# A minibinder against a DUF2147 domain

The binder covers a mixed surface on a DUF2147 domain-containing protein from Pseudomonadota. The target's strands and an adjoining loop present a hydrophobic patch rich in leucine. Another loop offers an aspartate beside a leucine, and a helical stretch mixes nonpolar side chains with charged ones.

Target sequence: MGFIATGLGAQVARAETIHGTWENPTGDVRVVTQPCGENLCGKVSWASDLAKKDAAAGGTPNLVGTSLLRDYRLTKPGHWKGNVFVPDLGGTYYSTIKQLDAGRIKISGCILGGLLCKSQIWKKV

The starting design, an 86-residue minibinder, meets this surface with its sheet, a helix and connecting loops.

Starting sequence: QNYNSEEAGVALISERYIYKPEGERNEVELLFEFKDGKRLLITVIKNRFGNIIFKLEGKVNPKDISDDAKPLIRAVVDRAVAELEQ

In silico complex, binder last:
Amino acid sequence: MGFIATGLGAQVARAETIHGTWENPTGDVRVVTQPCGENLCGKVSWASDLAKKDAAAGGTPNLVGTSLLRDYRLTKPGHWKGNVFVPDLGGTYYSTIKQLDAGRIKISGCILGGLLCKSQIWKKV
Amino acid sequence: QNYNSEEAGVALISERYIYKPEGERNEVELLFEFKDGKRLLITVIKNRFGNIIFKLEGKVNPKDISDDAKPLIRAVVDRAVAELEQ
Repeated sequence: MGFIATGLGAQVARAETIHGTWENPTGDVRVVTQPCGENLCGKVSWASDLAKKDAAAGGTPNLVGTSLLRDYRLTKPGHWKGNVFVPDLGGTYYSTIKQLDAGRIKISGCILGGLLCKSQIWKKV
Repeated sequence: QNYNSEEAGVALISERYIYKPEGERNEVELLFEFKDGKRLLITVIKNRFGNIIFKLEGKVNPKDISDDAKPLIRAVVDRAVAELEQ
């Protein structure tokens, strides 16, 4: 009998590994990703004192608990589209998430209809 | 260096670097003007953690930016990012 389960296991494992705690490249913010209805959301679970100071100056006085990753919809395996809140600016921007592997995700934010984008690789902690 | 913007239909009319006294947040304000007189201010920010953030101000609809203008805007922004990352 053939190899029925192999492909399904790989896809399920990647989808299930998106939930967890992720740390930004500078190590100053951690976000817990979890389901929000049919979508993916993320809230700040920890932040450094400097990150909290910068967020407060931008209008976000309670950074821990803040919804940072908002209503990301799965568009294909390992790819989400949604919105990211940027505490330093007090604004929400179109964003994508790409899971690179079990321990790394690439979060991108774009403005001006996709003309200007910047990305960060966050690591699972 | 001033870009020749006639073919692009957009000109960079101001480029201003802003450094905080602590050296922890640096910004470049890039003011663009289109042939119809509309202006777009793109602020490129490097925060204290080294993250690049774009702030957009102005009434330019993204769909109204011509394909000819996009390479000039991208090139100017990329240069500003490179200057901030030095």

The structures are computed rather than measured, and every statement about binding is a prediction drawn from a modelled interface. Each mutant is made from, and compared with, the best design so far, called the incumbent.

## The binder's sheet and hairpin loop

In the computational screen, F54E is predicted to weaken binding. Phe54, on the binder's fourth strand, lies against the target's Ile111, Leu116 and Lys118, whereas the glutamate mutant cannot be placed reliably. Burying a carboxylate among those hydrophobic groups probably costs more than the nearby lysine could repay.

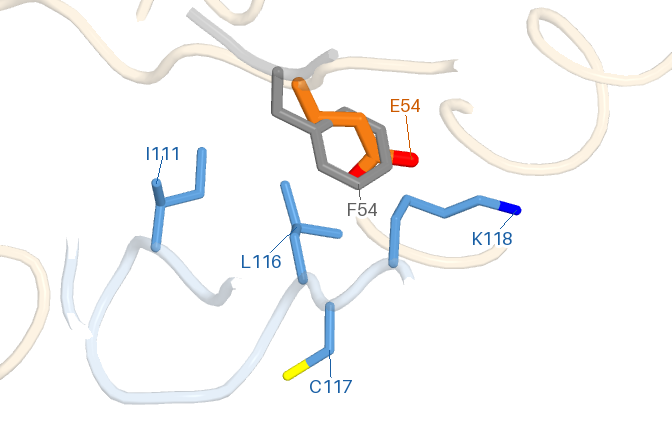
F54E overlaid on the earlier pose, with the old side chain gray, the new one orange, and target Ile111, Leu116, Cys117 and Lys118 blue. Dashes in these pictures mark polar contacts in a single prediction; the discussion ignores those that don't recur across predictions.

Carrying F49Y, the binder is predicted to bind less well than the incumbent. Its loop residue Phe49 nestles among target Thr26, Asp28, Leu50 and Ala51. Tyrosine adds only a hydroxyl, yet the docking becomes uncertain, so this niche may lack the room or a partner for it.

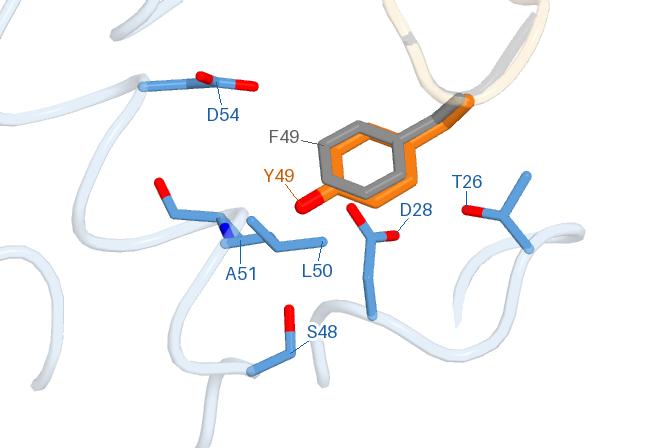
F49Y overlaid on the earlier pose, near target Thr26, Asp28, Leu50 and Ala51.

With R25D, the modelled binder appears to hold the target less tightly. Arg25, on its second strand, only grazes target Asp88 and Leu89, and the mutant has no dependable pose. Repulsion between the new aspartate and Asp88 is a plausible cause.

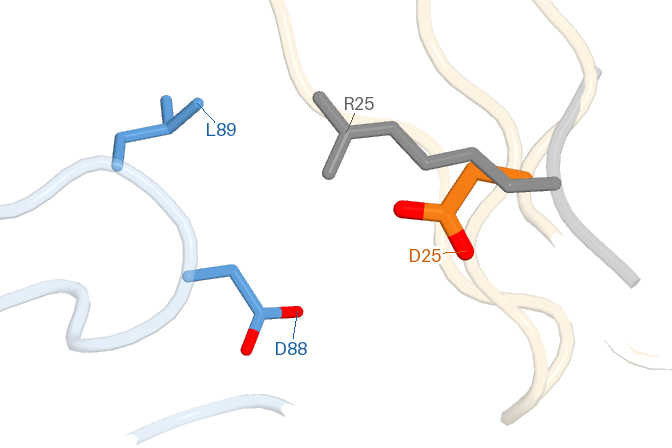
R25D overlaid on the earlier pose, beside target Asp88 and Leu89.

The screen predicts weaker binding for F54T. Threonine replaces the ring that covers target Ile111, Leu116 and Lys118, and no convincing complex emerges. Since a neutral replacement also fares badly, the loss of the large hydrophobic surface probably matters in both mutants at this position.

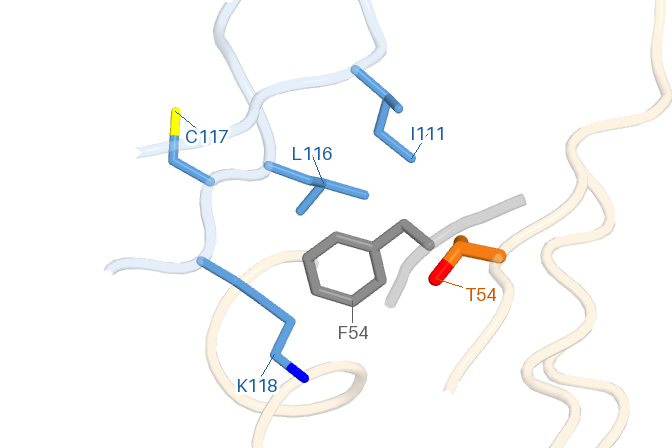
F54T with target Ile111, Leu116, Cys117 and Lys118.

The N51Q mutant is impaired in predicted binding. The binder's Asn51, on the fourth strand, hydrogen-bonds to target Gln120. Glutamine keeps the amide but leaves the binder's placement in doubt, which suggests that one extra methylene spoils the geometry.

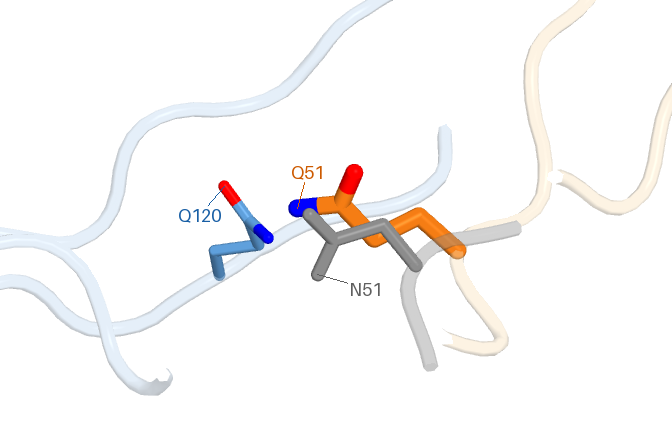
N51Q with target Gln120.

## The target's leucine patch and Asp88 loop

With K70I, the binder is expected to bind less tightly. Lys70, in its helix, leans on target Leu115, while the isoleucine mutant yields no trustworthy contacts. A shorter, β-branched residue may neither reach as lysine does nor suit the helix as well.

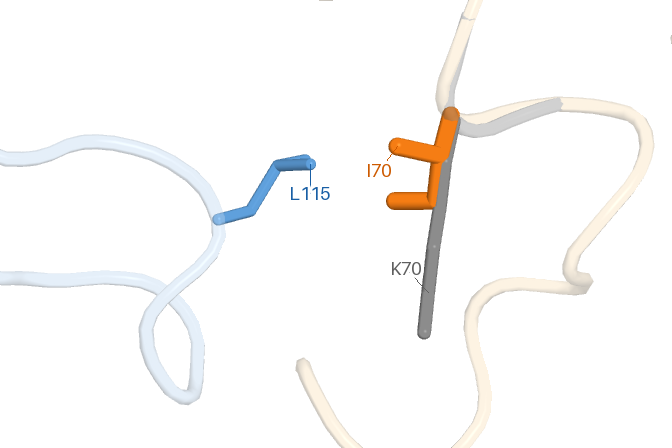
K70I overlaid on the earlier pose, beside target Leu115.

I42T is computed to weaken binding. Ile42, on the binder's third strand, touches target Leu116, and with threonine the model settles on no clear arrangement. Both residues are β-branched, so the likely trouble is a smaller, more polar side chain on a greasy surface.

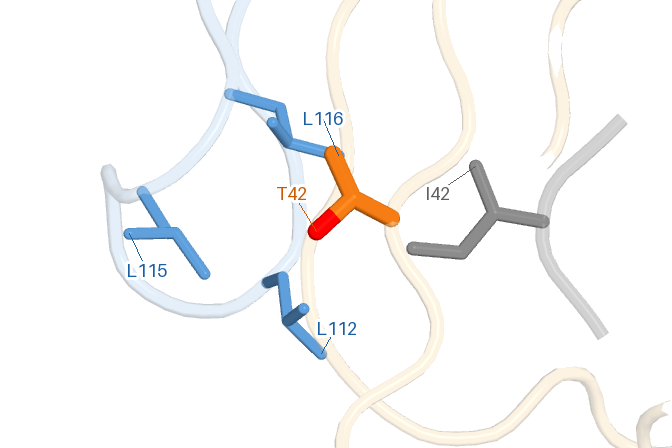
I42T overlaid on the earlier pose, with target Leu112, Leu115 and Leu116.

Carrying R25E, the binder falls below the incumbent in predicted binding. Arginine's glancing contact with target Asp88 and Leu89 again gives way to an uncertain pose. Acids of both lengths lose, consistent with a preference for positive over negative charge near Asp88.

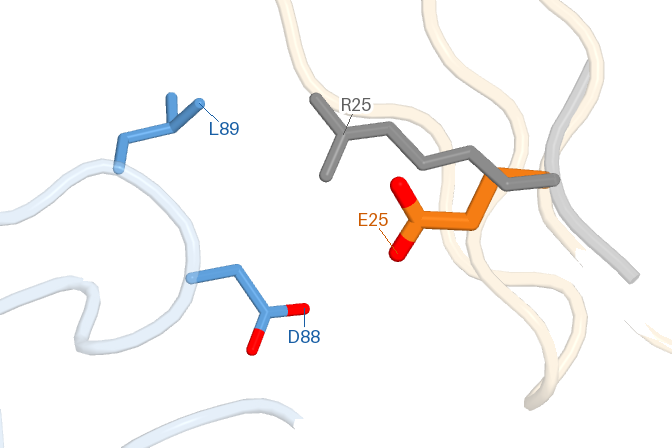
R25E overlaid on the earlier pose, beside target Asp88 and Leu89.

With V77A, the modelled binder appears to bind more tightly, and this mutant becomes the incumbent. Alanine at this helix position retains valine's contact with target Leu116, and binder Ile45 now reaches target Leu89. The smaller side chain may let the binder settle more snugly.

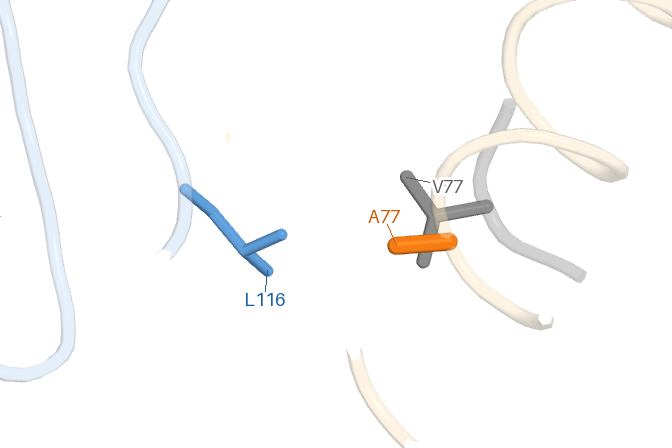
V77A with target Leu116.

In the screen, L56A is predicted to strengthen binding, so it is carried forward with V77A. On the binder's fourth strand, alanine still meets target Ile111 and Leu112, while binder Ile42 gains a contact with Leu112. The original leucine may have been bulkier than this spot needs.

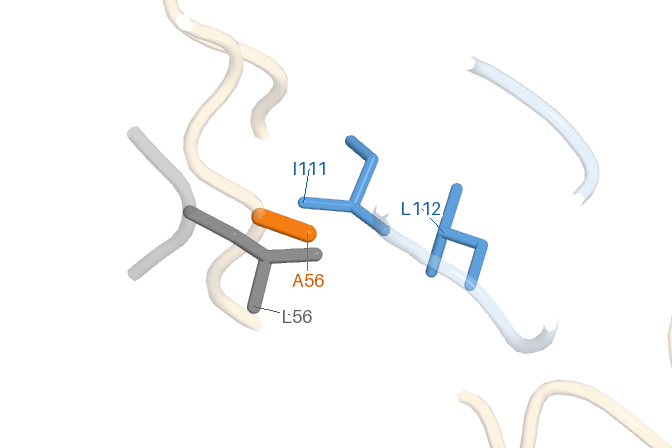
L56A with target Ile111 and Leu112.

## Across the binder's strands

Carrying K20R, the binder is essentially unchanged in predicted binding, and the incumbent stays. Neither residue at this first-strand position engages the target consistently. Elsewhere, binder Ile53 meets target Tyr93 without evident benefit. Binder Phe54 also regains target Lys118, a contact that comes and goes between models.

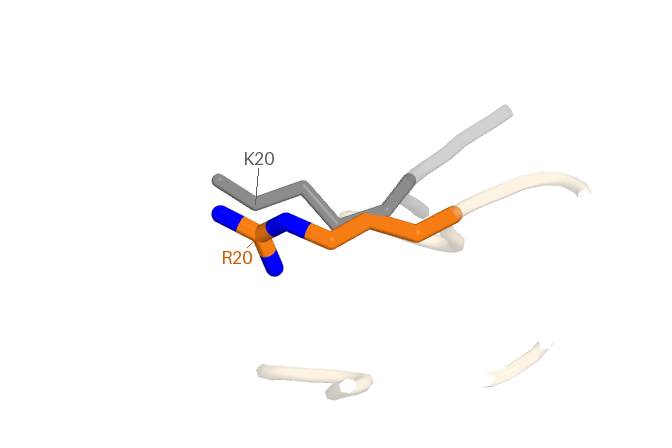
K20R, with no target residue close enough to draw.

With I52E, the binder is predicted to bind far less tightly. Ile52, on its fourth strand, rests against target Lys118, and glutamate keeps that contact while adding a salt bridge. However, binder Arg48 loses its packing against target Asp54, as does binder Phe49 against target Ala51. The ion pair apparently cannot make up for lost hydrophobic surface and a loosened loop.

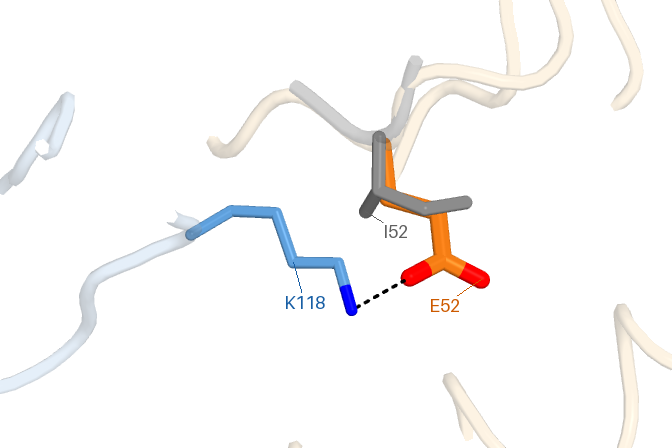
I52E with target Lys118.

The calculations predict that I45A weakens binding. Ile45, on the binder's third strand, reaches target Leu89, whereas alanine makes no lasting contact. Binder Phe49 also slips from target Ala51. Here the bulk seems necessary to span the gap.

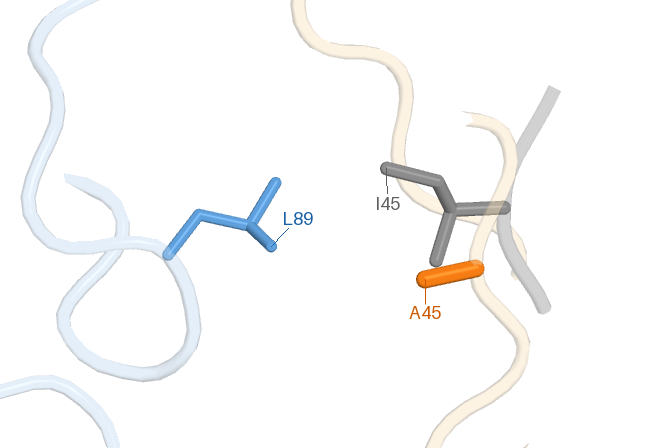
I45A with target Leu89.

## The target's leucines and helical flank

The R74M mutant is about level with the incumbent in predicted binding and is not kept. Arg74, in the binder's helix, hydrogen-bonds to the backbone of target Leu115, while methionine lies against that leucine instead. The exchange looks roughly even, although binder Phe49 and Phe54 pick up target Thr26 and Lys118, respectively.

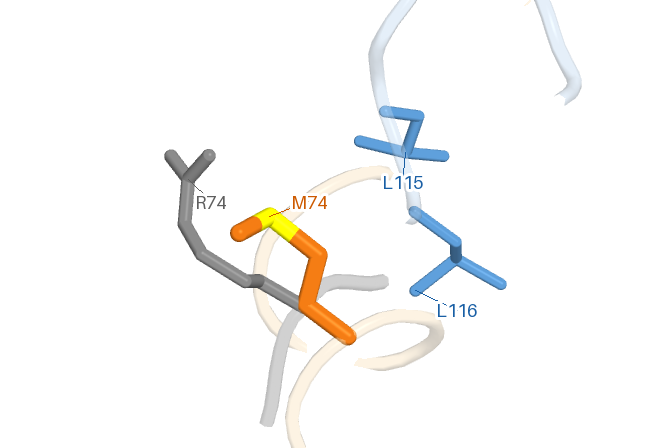
R74M with target Leu115 and Leu116.

With R48K, binding appears looser in the model. The binder's loop residue Arg48 lies along target Leu50 and Asp54 and forms a salt bridge with the latter. Lysine preserves the bridge but not the packing, and binder Phe49 loses target Ala51. Arginine's length and flat guanidinium group probably supply something that charge alone does not.

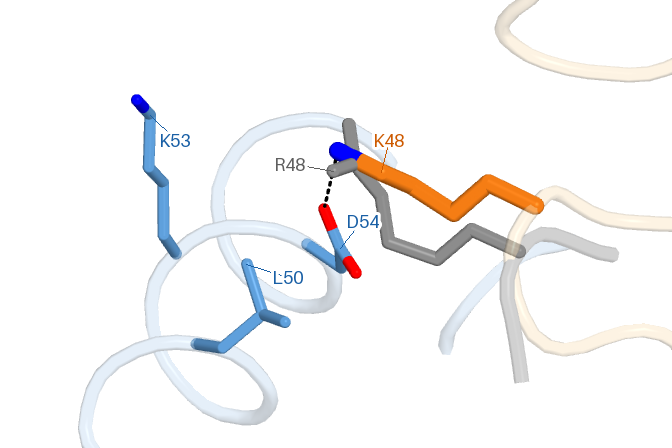
R48K with target Leu50, Lys53 and Asp54.

L40I is predicted to leave binding about the same, so the incumbent stands. Either isomer on the binder's third strand touches target Leu112, suggesting some tolerance of shape. Added packing of binder Phe54 against target Lys118, and of binder Arg74 against target Leu115, brings no clear advantage.

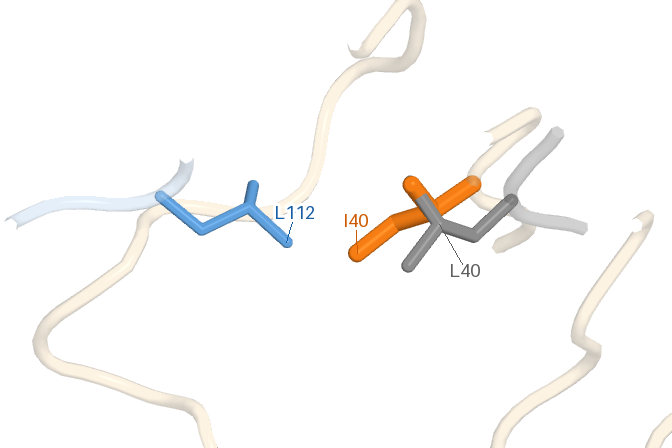
L40I with target Leu112.

Carrying G23I, the binder is greatly improved in predicted binding and becomes the incumbent. Gly23, in a binder loop, has no persistent contact, but isoleucine reaches Asp54 on the target's helix. Binder Phe49 and Phe54 regain target Thr26 and Lys118, while binder Ile65 loses target Leu112. Both the added surface and a stiffer loop could contribute.

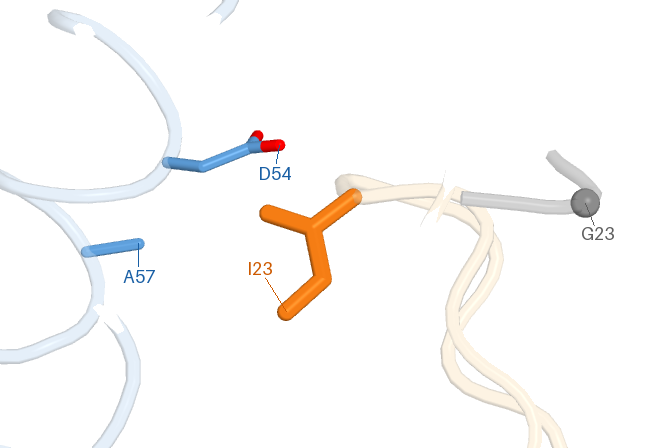
G23I with target Asp54 and Ala57, the old binder overlaid on the new pose.

## The whole interface

The best design of the series combines G23I, L56A and V77A. Its predicted binding is far better than that of the starting design, and its interface is modelled with confidence.

Final sequence: QNYNSEEAGVALISERYIYKPEIERNEVELLFEFKDGKRLLITVIKNRFGNIIFKAEGKVNPKDISDDAKPLIRAVADRAVAELEQ

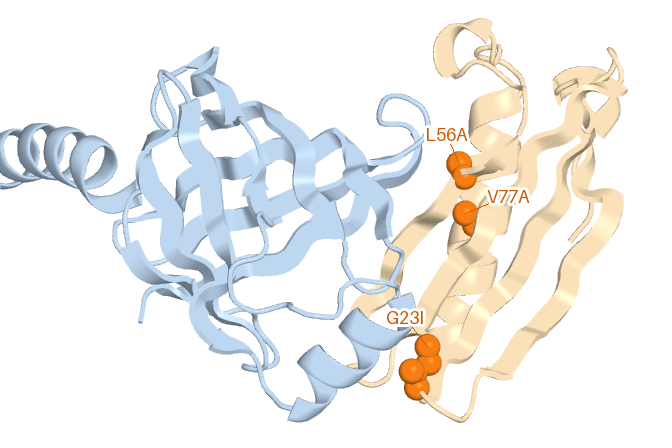
The final complex, with the target pale blue, the binder pale orange and the side chains changed by G23I, L56A and V77A as orange spheres.

Over the target's hydrophobic patch, the predictions favor nonpolar side chains of well-matched size. On the binder, that means a large ring at 54, isoleucine at 42, leucine or isoleucine at 40, and just alanine at 56 and 77. Beside target Leu115, lysine is preferred to isoleucine at binder position 70, while 74 accepts arginine or methionine. Binder positions 45 and 52 favor isoleucine, facing target Leu89 and Lys118.

Around the target's helix, the models favor binder Ile23, Arg48 and Phe49. Polar contacts complete the site: binder Asn51 hydrogen-bonds to target Gln120, and binder Arg25 and the untested Asn47 both bond to target Asp88, the arginine through that residue's backbone.

The predictions argue against acids at binder positions 25, 52 and 54, even with a target lysine nearby, and against threonine at 42 or 54 and alanine at 45. They also disfavor the seemingly conservative R48K, F49Y and N51Q, at positions where exact shape appears to matter as much as chemical class.